# Substitutions in a minibinder against an Imm7 family immunity protein

## The starting design

The target is an Imm7 family immunity protein from Thermomonospora, or possibly one domain of it. The binder is a helical minibinder of 67 residues.

Target sequence: MSVRGTSWVCEGVGRPARDGLEHSGRGAGVYQVTGWFVVRASPGDTELAEEGRVHREIAELVGGFGWAGHFQMKVVNGEGFVTVATLTNHRGGEAADLELFLRELCRVAPGSYGLLHEWDDETTEWPGENAFKVYVLARGRVTVREDPFFSPLVPTIEDPYDPTA

Starting binder sequence: MSKKDREKLRKVLELIAEKGDELTDEEMKDLVFLIKMIMPNVDLDPEKSKEELKKQAQKALDEIFGN

Modelled complex:
Amino acid sequence: MSVRGTSWVCEGVGRPARDGLEHSGRGAGVYQVTGWFVVRASPGDTELAEEGRVHREIAELVGGFGWAGHFQMKVVNGEGFVTVATLTNHRGGEAADLELFLRELCRVAPGSYGLLHEWDDETTEWPGENAFKVYVLARGRVTVREDPFFSPLVPTIEDPYDPTA
Amino acid sequence: MSKKDREKLRKVLELIAEKGDELTDEEMKDLVFLIKMIMPNVDLDPEKSKEELKKQAQKALDEIFGN
Repeated sequence: MSVRGTSWVCEGVGRPARDGLEHSGRGAGVYQVTGWFVVRASPGDTELAEEGRVHREIAELVGGFGWAGHFQMKVVNGEGFVTVATLTNHRGGEAADLELFLRELCRVAPGSYGLLHEWDDETTEWPGENAFKVYVLARGRVTVREDPFFSPLVPTIEDPYDPTA
Repeated sequence: MSKKDREKLRKVLELIAEKGDELTDEEMKDLVFLIKMIMPNVDLDPEKSKEELKKQAQKALDEIFGN
């Protein structure tokens, strides 16, 4: 079986799916990241060989992170496309990889654009532990915003907990 | 594969087959990488000579796009 690997991914956000007896003291921290990016060498016209170079550089960077498939690059509808999605217990080496990725994508492929949503429930910095921080990447730059649609803790979209269930 | 994927694949293969002598070795590797991102099973070996890669690209064009 399977669970070699250690613990399955943390299940802190959302439901207490497994066996309602485990509780509360579990899932001490959450660092959640989701994002997507279109990789393009330049905002304007670009020769195919340069697109190839840019794709190779970014694919090698992403491939070196070791996220076991949770940080991938592929071609979708004629465009280089990167996805990232993971949830860990603490902000750790994944944050450094993401920072490097954003910086290198801006430097190597300024035609790229995309979004990265980040939630760190242990953060003491803006936008706080009950907000998603959104990195907006476009035209060789990253700007940062708070997600205006949802908050991660005690989300208002869930039904109240029903202990009789 | 989307229509845009197929069109990009055709353009890159044509560039290699028709103008490969005008490309540097590094440009050839970059283009082969791009092809493999679109269609991983294409029979192109980036370690081959330009002459071999031009032949492989033409063969791939014939097999994938016909004639």

The binder's second helix lies along a target helix running from Leu48 to Ala59, and its Met37 and Ile38 reach a neighbouring target strand around Val75. From the first helix, binder Val12 and Leu15 rest against target Leu48. Near the N-terminus, binder Ser2, Lys4, Asp5 and Lys8 meet the target loop at Asn77 and Gly78.

Every structure and outcome here is computed, with predicted complexes judged at their interface, and none is measured. Each candidate is made from, and compared with, the incumbent, the best design so far. Substitutions are always in the binder.

## Candidate 1: D5S

Asp5, in the first helix, touches target Asn77 and hydrogen-bonds to the backbone there and at Gly78. If D5S were made, binding would probably improve, so this candidate becomes the incumbent.

Ser5 keeps only the bond to Gly78. A small neutral side chain may be cheaper to strip of water than a carboxylate, but the contacts alone do not explain the gain.

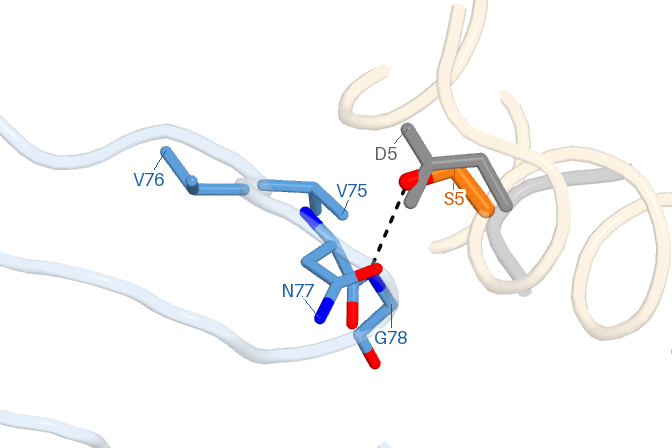
D5S beside target Val75, Val76, Asn77 and Gly78, with the old side chain gray, the new one orange and the target's residues blue. Throughout, dashed lines are the polar contacts of just the one model drawn; the discussion ignores those that don't recur across predictions.

## Candidate 2: E27Q+K29E+L34Y

In the second helix, Glu27 rests on target Ala49, Lys29 has no steady partner, and Leu34 covers target Gly52 and His55. E27Q+K29E+L34Y is expected to improve binding, and all three substitutions are carried forward.

Gln27 stays on Ala49. Glu29 forms a salt bridge to target Arg56 while binder Glu26 loses its own, and binder Phe33 leaves His55. Tyr34 extends its position's reach to target Glu51. A broad ring plausibly suits the flat patch left by Gly52, which has no side chain, though no single substitution can be credited.

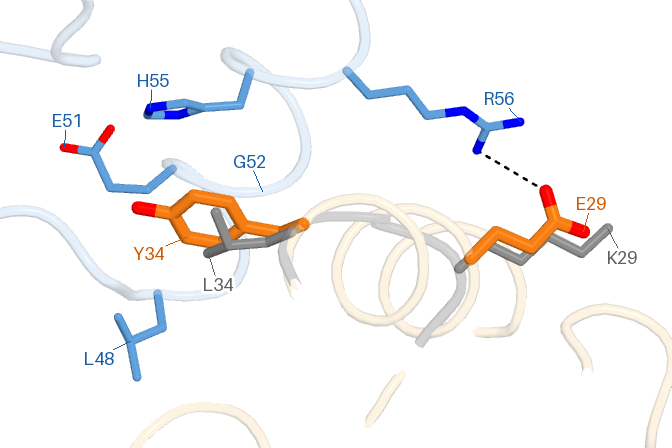
L34Y and K29E with target Leu48, Glu51, Gly52, His55 and Arg56.

## Candidate 3: S5D+V12I+E14K

In the first helix, Ser5 bonds to the backbone of target Gly78, Val12 touches target Leu48, and Glu14 makes no lasting contact. Modelled against the target, S5D+V12I+E14K shows essentially no change in affinity. The incumbent stays.

Asp5 recovers its Asn77 contacts, Ile12 sits on Leu48, and Lys14 finds no partner. Binder Glu29 also settles against target Arg56. The effects may be small, or they may cancel.

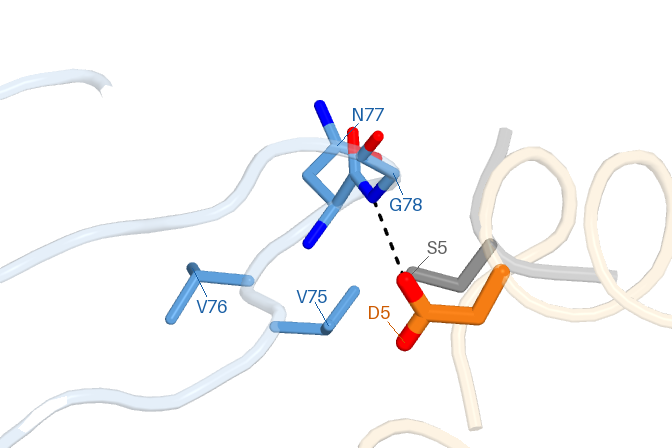
S5D next to target Val75, Val76, Asn77 and Gly78.

## Candidate 4: K54M

The binder's Lys54 lies in its third helix, away from the target. Predicted affinity after K54M is reduced, and the substitution is dropped.

Met54 makes no steady contact either, so the interface offers no explanation. An indirect effect on the binder's fold or overall charge is possible.

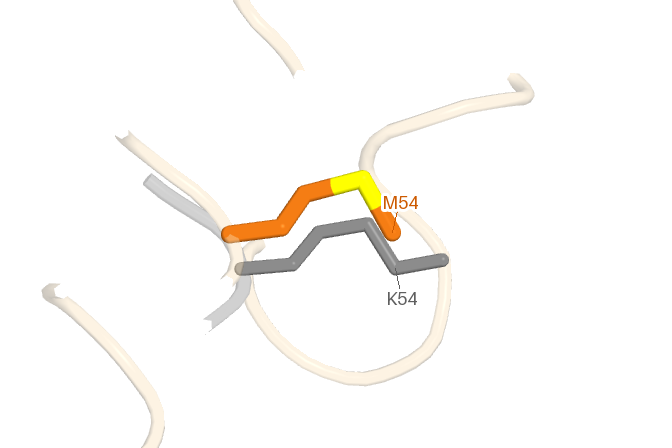
K54M, with no target residue close enough to be drawn.

## Candidate 5: K11Q+E29H+F33Y

Lys11 grazes target Leu48, Glu29 pairs with target Arg56, and Phe33 lies over Arg56 and Ala59. If K11Q+E29H+F33Y were made, binding would probably be severely compromised. It is set aside.

Gln11 remains marginal, His29 only brushes Arg56, and Tyr33 keeps Arg56 but loses Ala59. The added hydroxyl may fit poorly beside the alanine's methyl group. The salt bridge also disappears, but the causes cannot be separated.

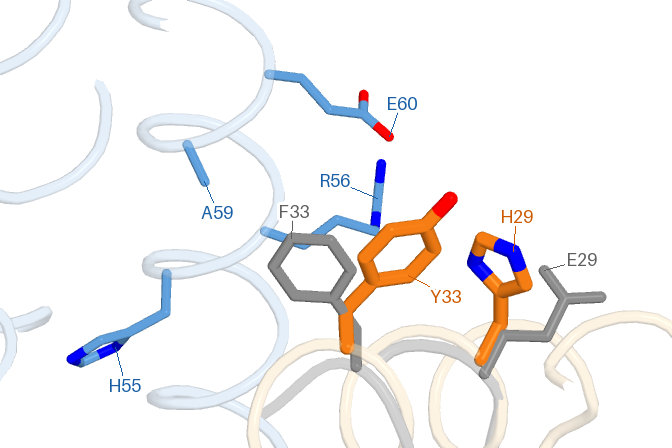
F33Y and E29H with target His55, Arg56, Ala59 and Glu60.

## Candidate 6: S2G+E26H+D30T

Ser2, in the N-terminal loop, hydrogen-bonds to target Asn77. Glu26 skims target Arg56, while Asp30 forms a salt bridge with it and lies against Gly52 and Arg53. S2G+E26H+D30T is expected to weaken binding sharply, and the incumbent stands.

The model cannot place this binder reliably, so its contacts are unknown. Losing two acids near the target's arginines, along with the serine hydroxyl, could account for that.

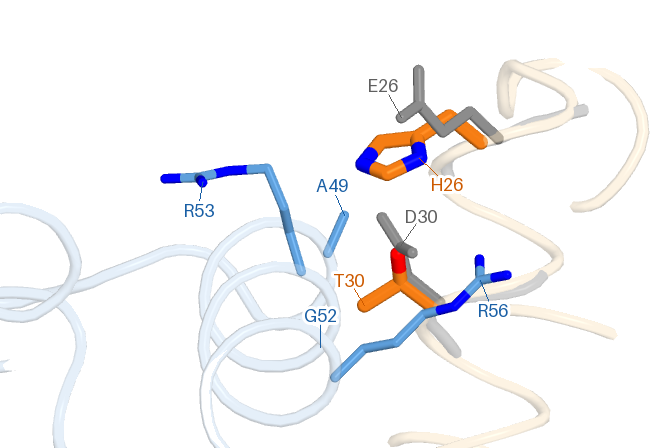
D30T and E26H, laid onto the earlier design's pose, with target Ala49, Gly52, Arg53 and Arg56.

## Candidate 7: S5D+V12I+I35A

Ser5 bonds to target Gly78, Val12 meets target Leu48, and Ile35, in the second helix, has no steady target contact. Variant S5D+V12I+I35A shows a predicted gain in affinity. It becomes the incumbent, returning position 5 to aspartate.

Asp5 again engages Asn77 and Gly78, Ile12 rests on Leu48, and Ala35 stays clear of the target. Candidate 3 shares the first two substitutions, so the difference lies in having I35A instead of E14K. Alanine may steady the helix, or Lys14 may have masked a gain. The contacts cannot distinguish these readings.

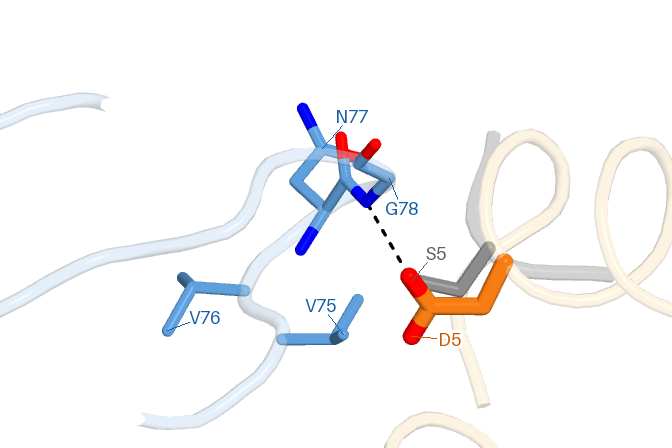
S5D against target Val75, Val76, Asn77 and Gly78.

## Candidate 8: S2N+K11R+Y34R

Ser2 bonds to target Asn77, Lys11 sits at the edge of target Leu48, and Tyr34 spans target Glu51, Gly52 and His55. Computed affinity after S2N+K11R+Y34R is greatly reduced, and nothing is kept.

No dependable complex emerges. Arginine at 34 could in principle pair with Glu51, but it may be a poor replacement for a ring covering the helix face. The other substitutions may also contribute.

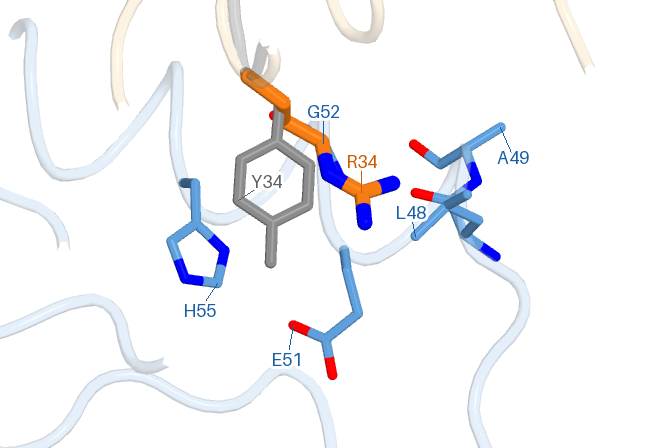
Y34R, laid onto the earlier design's pose, with target Leu48, Ala49, Glu51, Gly52 and His55.

## Candidate 9: D5N+I12L+Q27L

Asp5 holds the backbone of target Asn77 and Gly78, Ile12 touches target Leu48, and Gln27 touches target Ala49. If D5N+I12L+Q27L were made, binding would probably suffer badly. The incumbent is unchanged.

The binder's placement becomes uncertain, although the first two substitutions look conservative. Asparagine trades an acceptor oxygen for a donor group, and leucine branches differently from isoleucine. Either could disturb the fit, as could the loss of polarity at 27.

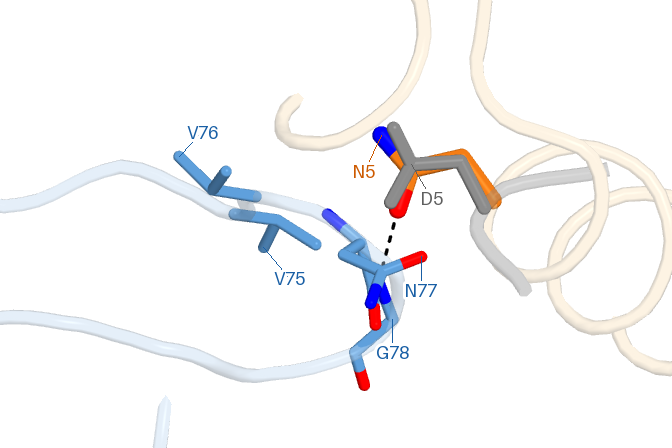
D5N beside target Val75, Val76, Asn77 and Gly78.

## Candidate 10: I12V+L31Y+F33M

Ile12 and Leu31 both meet target Leu48, Leu31 also touches Ala49, and Phe33 covers target Arg56 and Ala59. I12V+L31Y+F33M is expected to weaken binding greatly and is not adopted.

The prediction yields no trustworthy arrangement. Valine at 12 served in earlier incumbents, so suspicion falls more on Tyr31 crowding the Leu48 patch or on the missing ring at 33.

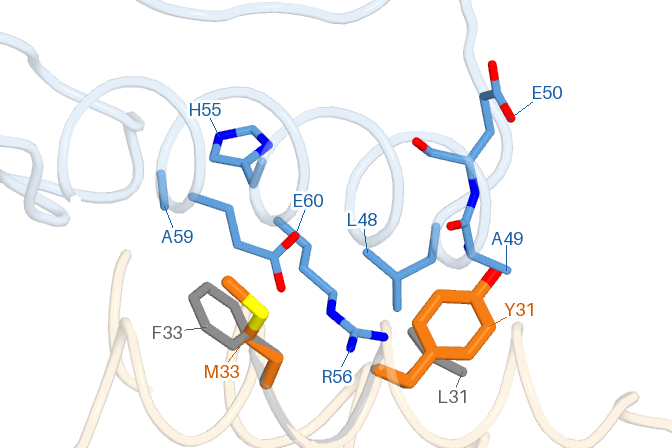
F33M and L31Y, laid onto the earlier design's pose, near target Leu48, Ala49, His55, Arg56 and Ala59.

## Candidate 11: L15V+Y34N+M37H

Leu15 touches target Leu48, Tyr34 covers the target helix around Gly52, and Met37 reaches target His55, Met73 and Val75. Variant L15V+Y34N+M37H shows a large predicted loss in affinity and is discarded.

Its position on the target is unresolved. Each substitution shortens a side chain or makes it more polar, so together they probably remove much of the nonpolar contact surface.

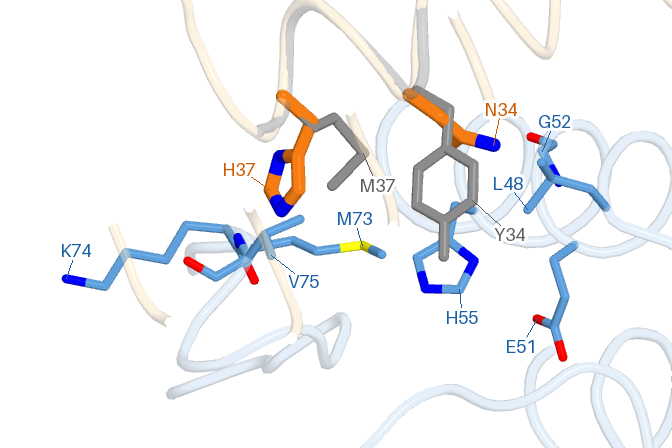
M37H and Y34N, laid onto the earlier design's pose, near target Glu51, Gly52, His55, Met73 and Val75.

## Candidate 12: E29K

Glu29 lies against target Arg56 and forms a salt bridge with it. Predicted affinity after E29K is about the same, so the incumbent keeps Glu29.

Lys29 has no steady contact, but binder Glu26 resumes its bridge to Arg56. The two glutamates seem able to stand in for each other. This also suggests that K29E was not the main source of the gain in candidate 2.

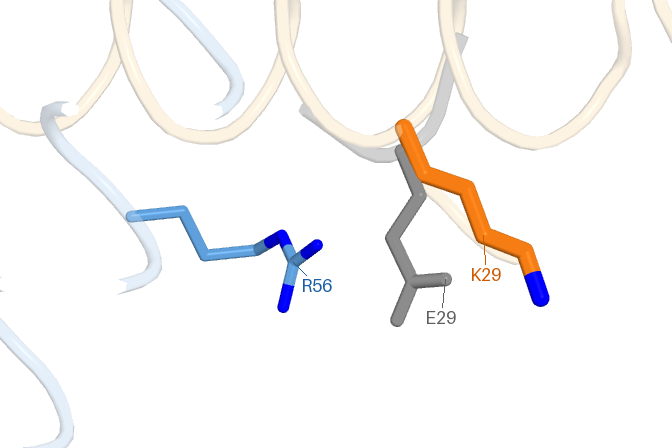
E29K with target Arg56.

## Candidate 13: D5K+E29M+F33M

Asp5 bonds to the target loop at Asn77 and Gly78, while Glu29 and Phe33 both meet target Arg56, with Phe33 reaching Ala59 too. If D5K+E29M+F33M were made, binding would probably be far weaker. None of these is retained.

The model settles on no convincing complex. Since Glu29 can be replaced, the likelier causes are Lys5, whose side chain cannot accept backbone hydrogen bonds, and the loss of the ring at 33.

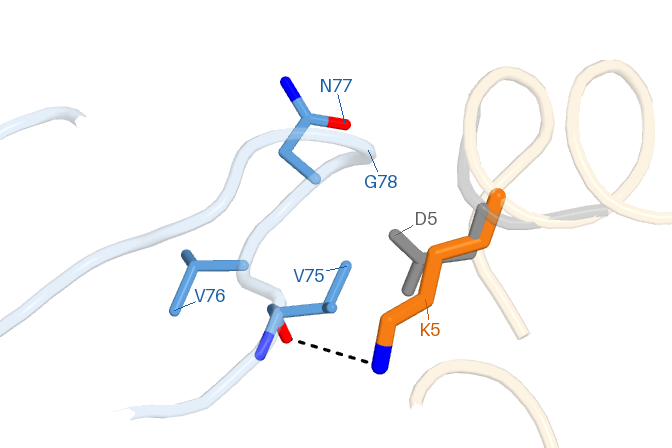
D5K near target Val75, Val76, Asn77 and Gly78.

## Candidate 14: K4M+D5E+Y34W

Lys4 and Asp5 touch target Asn77, with Asp5 bonding to the loop backbone, and Tyr34 lies across target Glu51, Gly52 and His55. K4M+D5E+Y34W is expected to weaken binding substantially, leaving the incumbent in place.

The docking is too uncertain to read contacts from. Glutamate may overreach the loop and tryptophan may overfill the space at Gly52, but neither is tested alone.

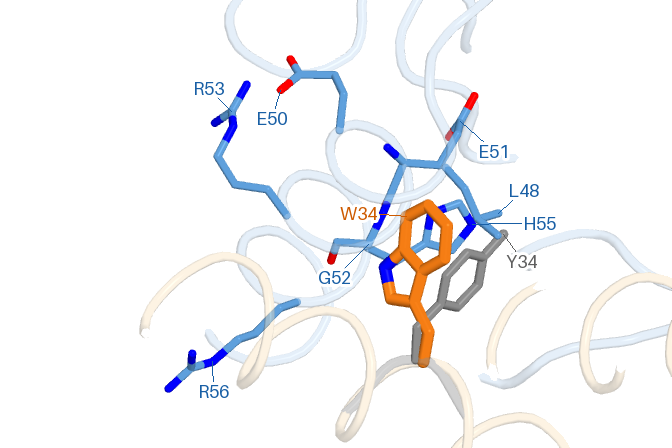
Y34W, laid onto the earlier design's pose, near target Leu48, Glu51, Gly52, His55 and Arg56.

## Candidate 15: D30L

Asp30 sits against target Gly52 and Arg53 and forms a salt bridge with Arg56. Modelled against the target, D30L shows a large loss in affinity. Asp30 stays.

Leu30 touches all of the same residues but cannot pair with a charge. This single substitution suggests that the carboxylate matters beside the two arginines and that filling the space is not enough. It also offers an explanation for candidate 6.

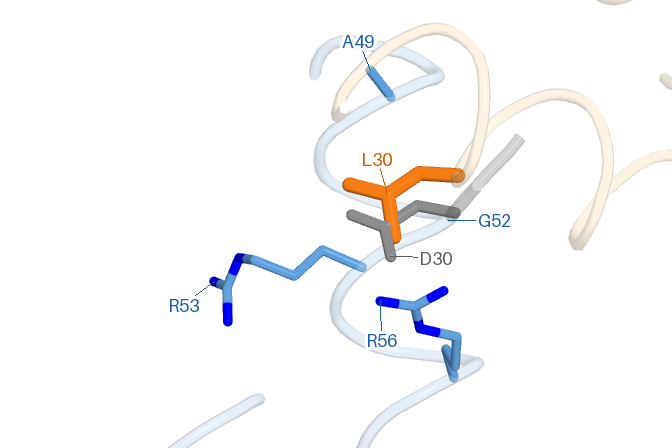
D30L with target Ala49, Gly52, Arg53 and Arg56.

## Candidate 16: K11T+L15F+Q27M

Lys11 brushes target Leu48, Leu15 rests on it, and Gln27 meets target Ala49. Predicted affinity after K11T+L15F+Q27M is sharply reduced, and the candidate is dropped.

Thr11 and Phe15 both contact Leu48, and Met27 keeps Ala49. Elsewhere, binder Ser2 no longer nestles against target Asn77, and binder Lys8 loses its bond to the Gly78 backbone. Changes around Leu48 may shift the first helix and loosen its hold on the loop.

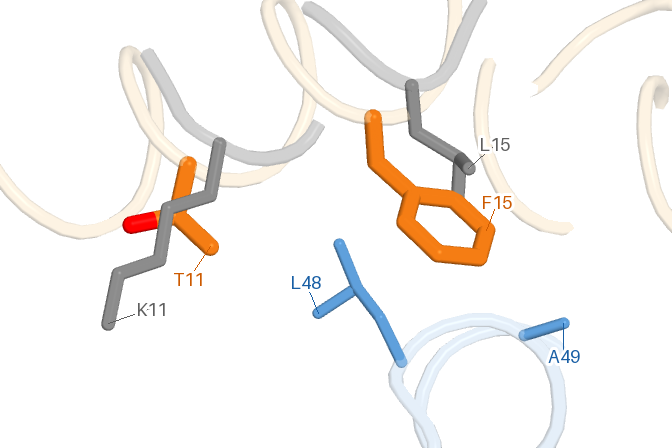
L15F and K11T with target Leu48 and Ala49.

## Candidate 17: D5P+E29D+D30F

Asp5 bonds to target Asn77 and Gly78, Glu29 and Asp30 both pair with target Arg56, and Asp30 also touches Gly52 and Arg53. If D5P+E29D+D30F were made, binding would probably be heavily compromised. The incumbent holds.

No reliable binding mode is found. Phe30 removes the same charge that D30L does, which could suffice, and Pro5 has no side-chain group for bonding to the loop.

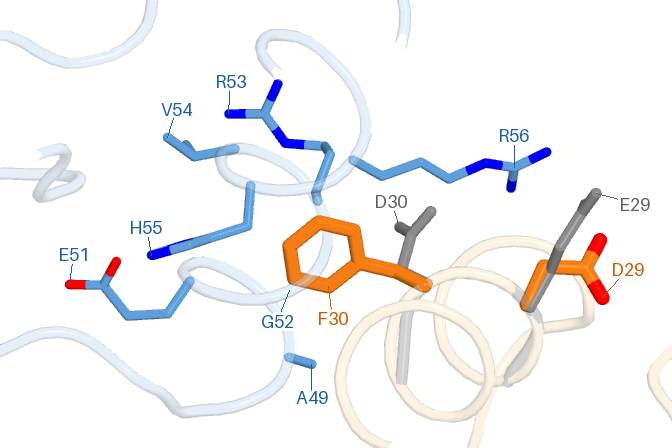
D30F and E29D, laid onto the earlier design's pose, near target Ala49, Gly52, Arg53 and Arg56.

## Candidate 18: K11V

Lys11, in the first helix, makes only glancing contact with target Leu48. K11V is expected to weaken binding greatly, so Lys11 is retained.

Val11 sits more firmly on Leu48, yet binder Ser2 loses its close fit against target Asn77, as it does in the candidate with Thr11. Both replacements branch at the beta carbon and may strain or shift the helix. The contact changes alone hardly explain so large a drop.

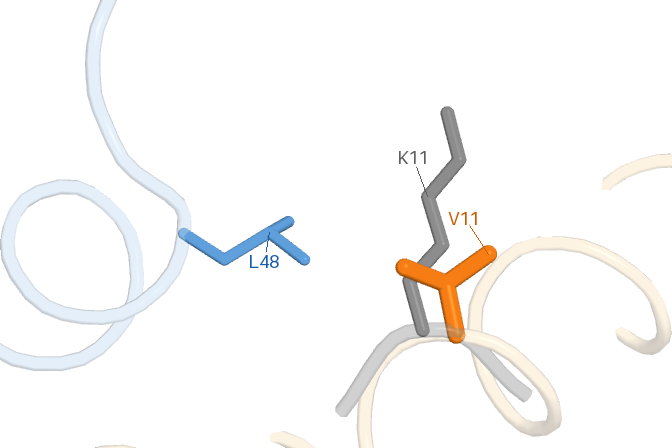
K11V with target Leu48.

## Candidate 19: K11E+E29K+F33H

Lys11 grazes target Leu48, Glu29 pairs with target Arg56, and Phe33 covers Arg56 and Ala59. Variant K11E+E29K+F33H shows a predicted loss in affinity and is not kept.

Glu11 stays peripheral, and Lys29 again leaves Arg56 to binder Glu26. His33 trades Ala59 for target His55, and binder Tyr34 reaches target Val75. In the first helix and its lead-in loop, Ile12 leaves Leu48, Ser2 fits less closely against Asn77, and Lys8 touches Gly78 without its hydrogen bond. E29K is neutral alone, so K11E, F33H or their combination probably causes the loss.

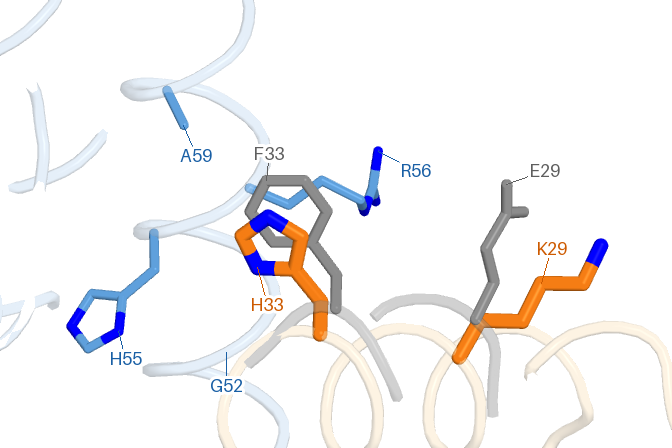
F33H and E29K with target Gly52, His55, Arg56 and Ala59.

## The final design

The best design overall is candidate 7, which differs from the start by V12I+E27Q+K29E+L34Y+I35A. It is predicted to bind far better than the starting design, with a confidently modelled interface.

Final binder sequence: MSKKDREKLRKILELIAEKGDELTDEQMEDLVFYAKMIMPNVDLDPEKSKEELKKQAQKALDEIFGN

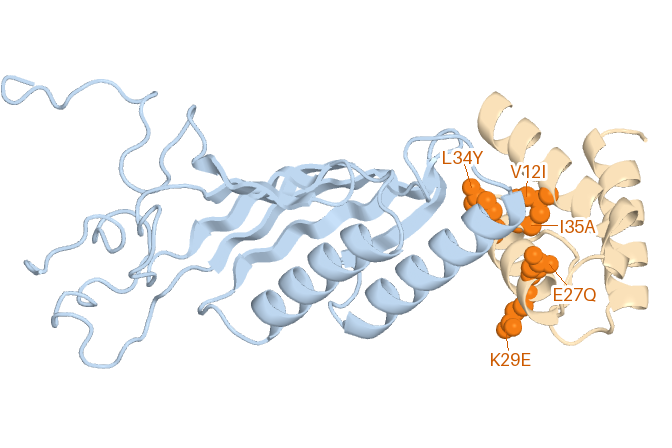
The whole final complex, with the target pale blue, the binder pale orange and the side chains that differ from the start as orange spheres.

## What the predictions favor against this target

The clearest preference is for acid beside target Arg53 and Arg56. The predictions favor aspartate at binder position 30, supported by a glutamate at either 26 or 29.

Around that pairing they favor close, largely nonpolar contact. Binder Ile12, Leu15 and Leu31 gather on target Leu48, with Gln27 on Ala49. Binder Phe33 covers target Arg56 and Ala59, Tyr34 lies over Gly52, and Met37 and Ile38 reach the strand at Val75. Support for these choices comes from combined substitutions or, for Ile38, from contacts alone.

At the target's Asn77 and Gly78 loop, the predictions favor short hydrogen-bonding side chains: serine at binder position 2 and aspartate or serine at 5, with Lys4 and Lys8 alongside.

They disfavor hydrophobic residues at binder position 30 and valine at 11, and every candidate that replaces Lys11, Phe33 or Tyr34 fares worse. Added contact is no guarantee of a predicted gain, and positions off the interface also need care, as replacing binder Lys54 with methionine shows.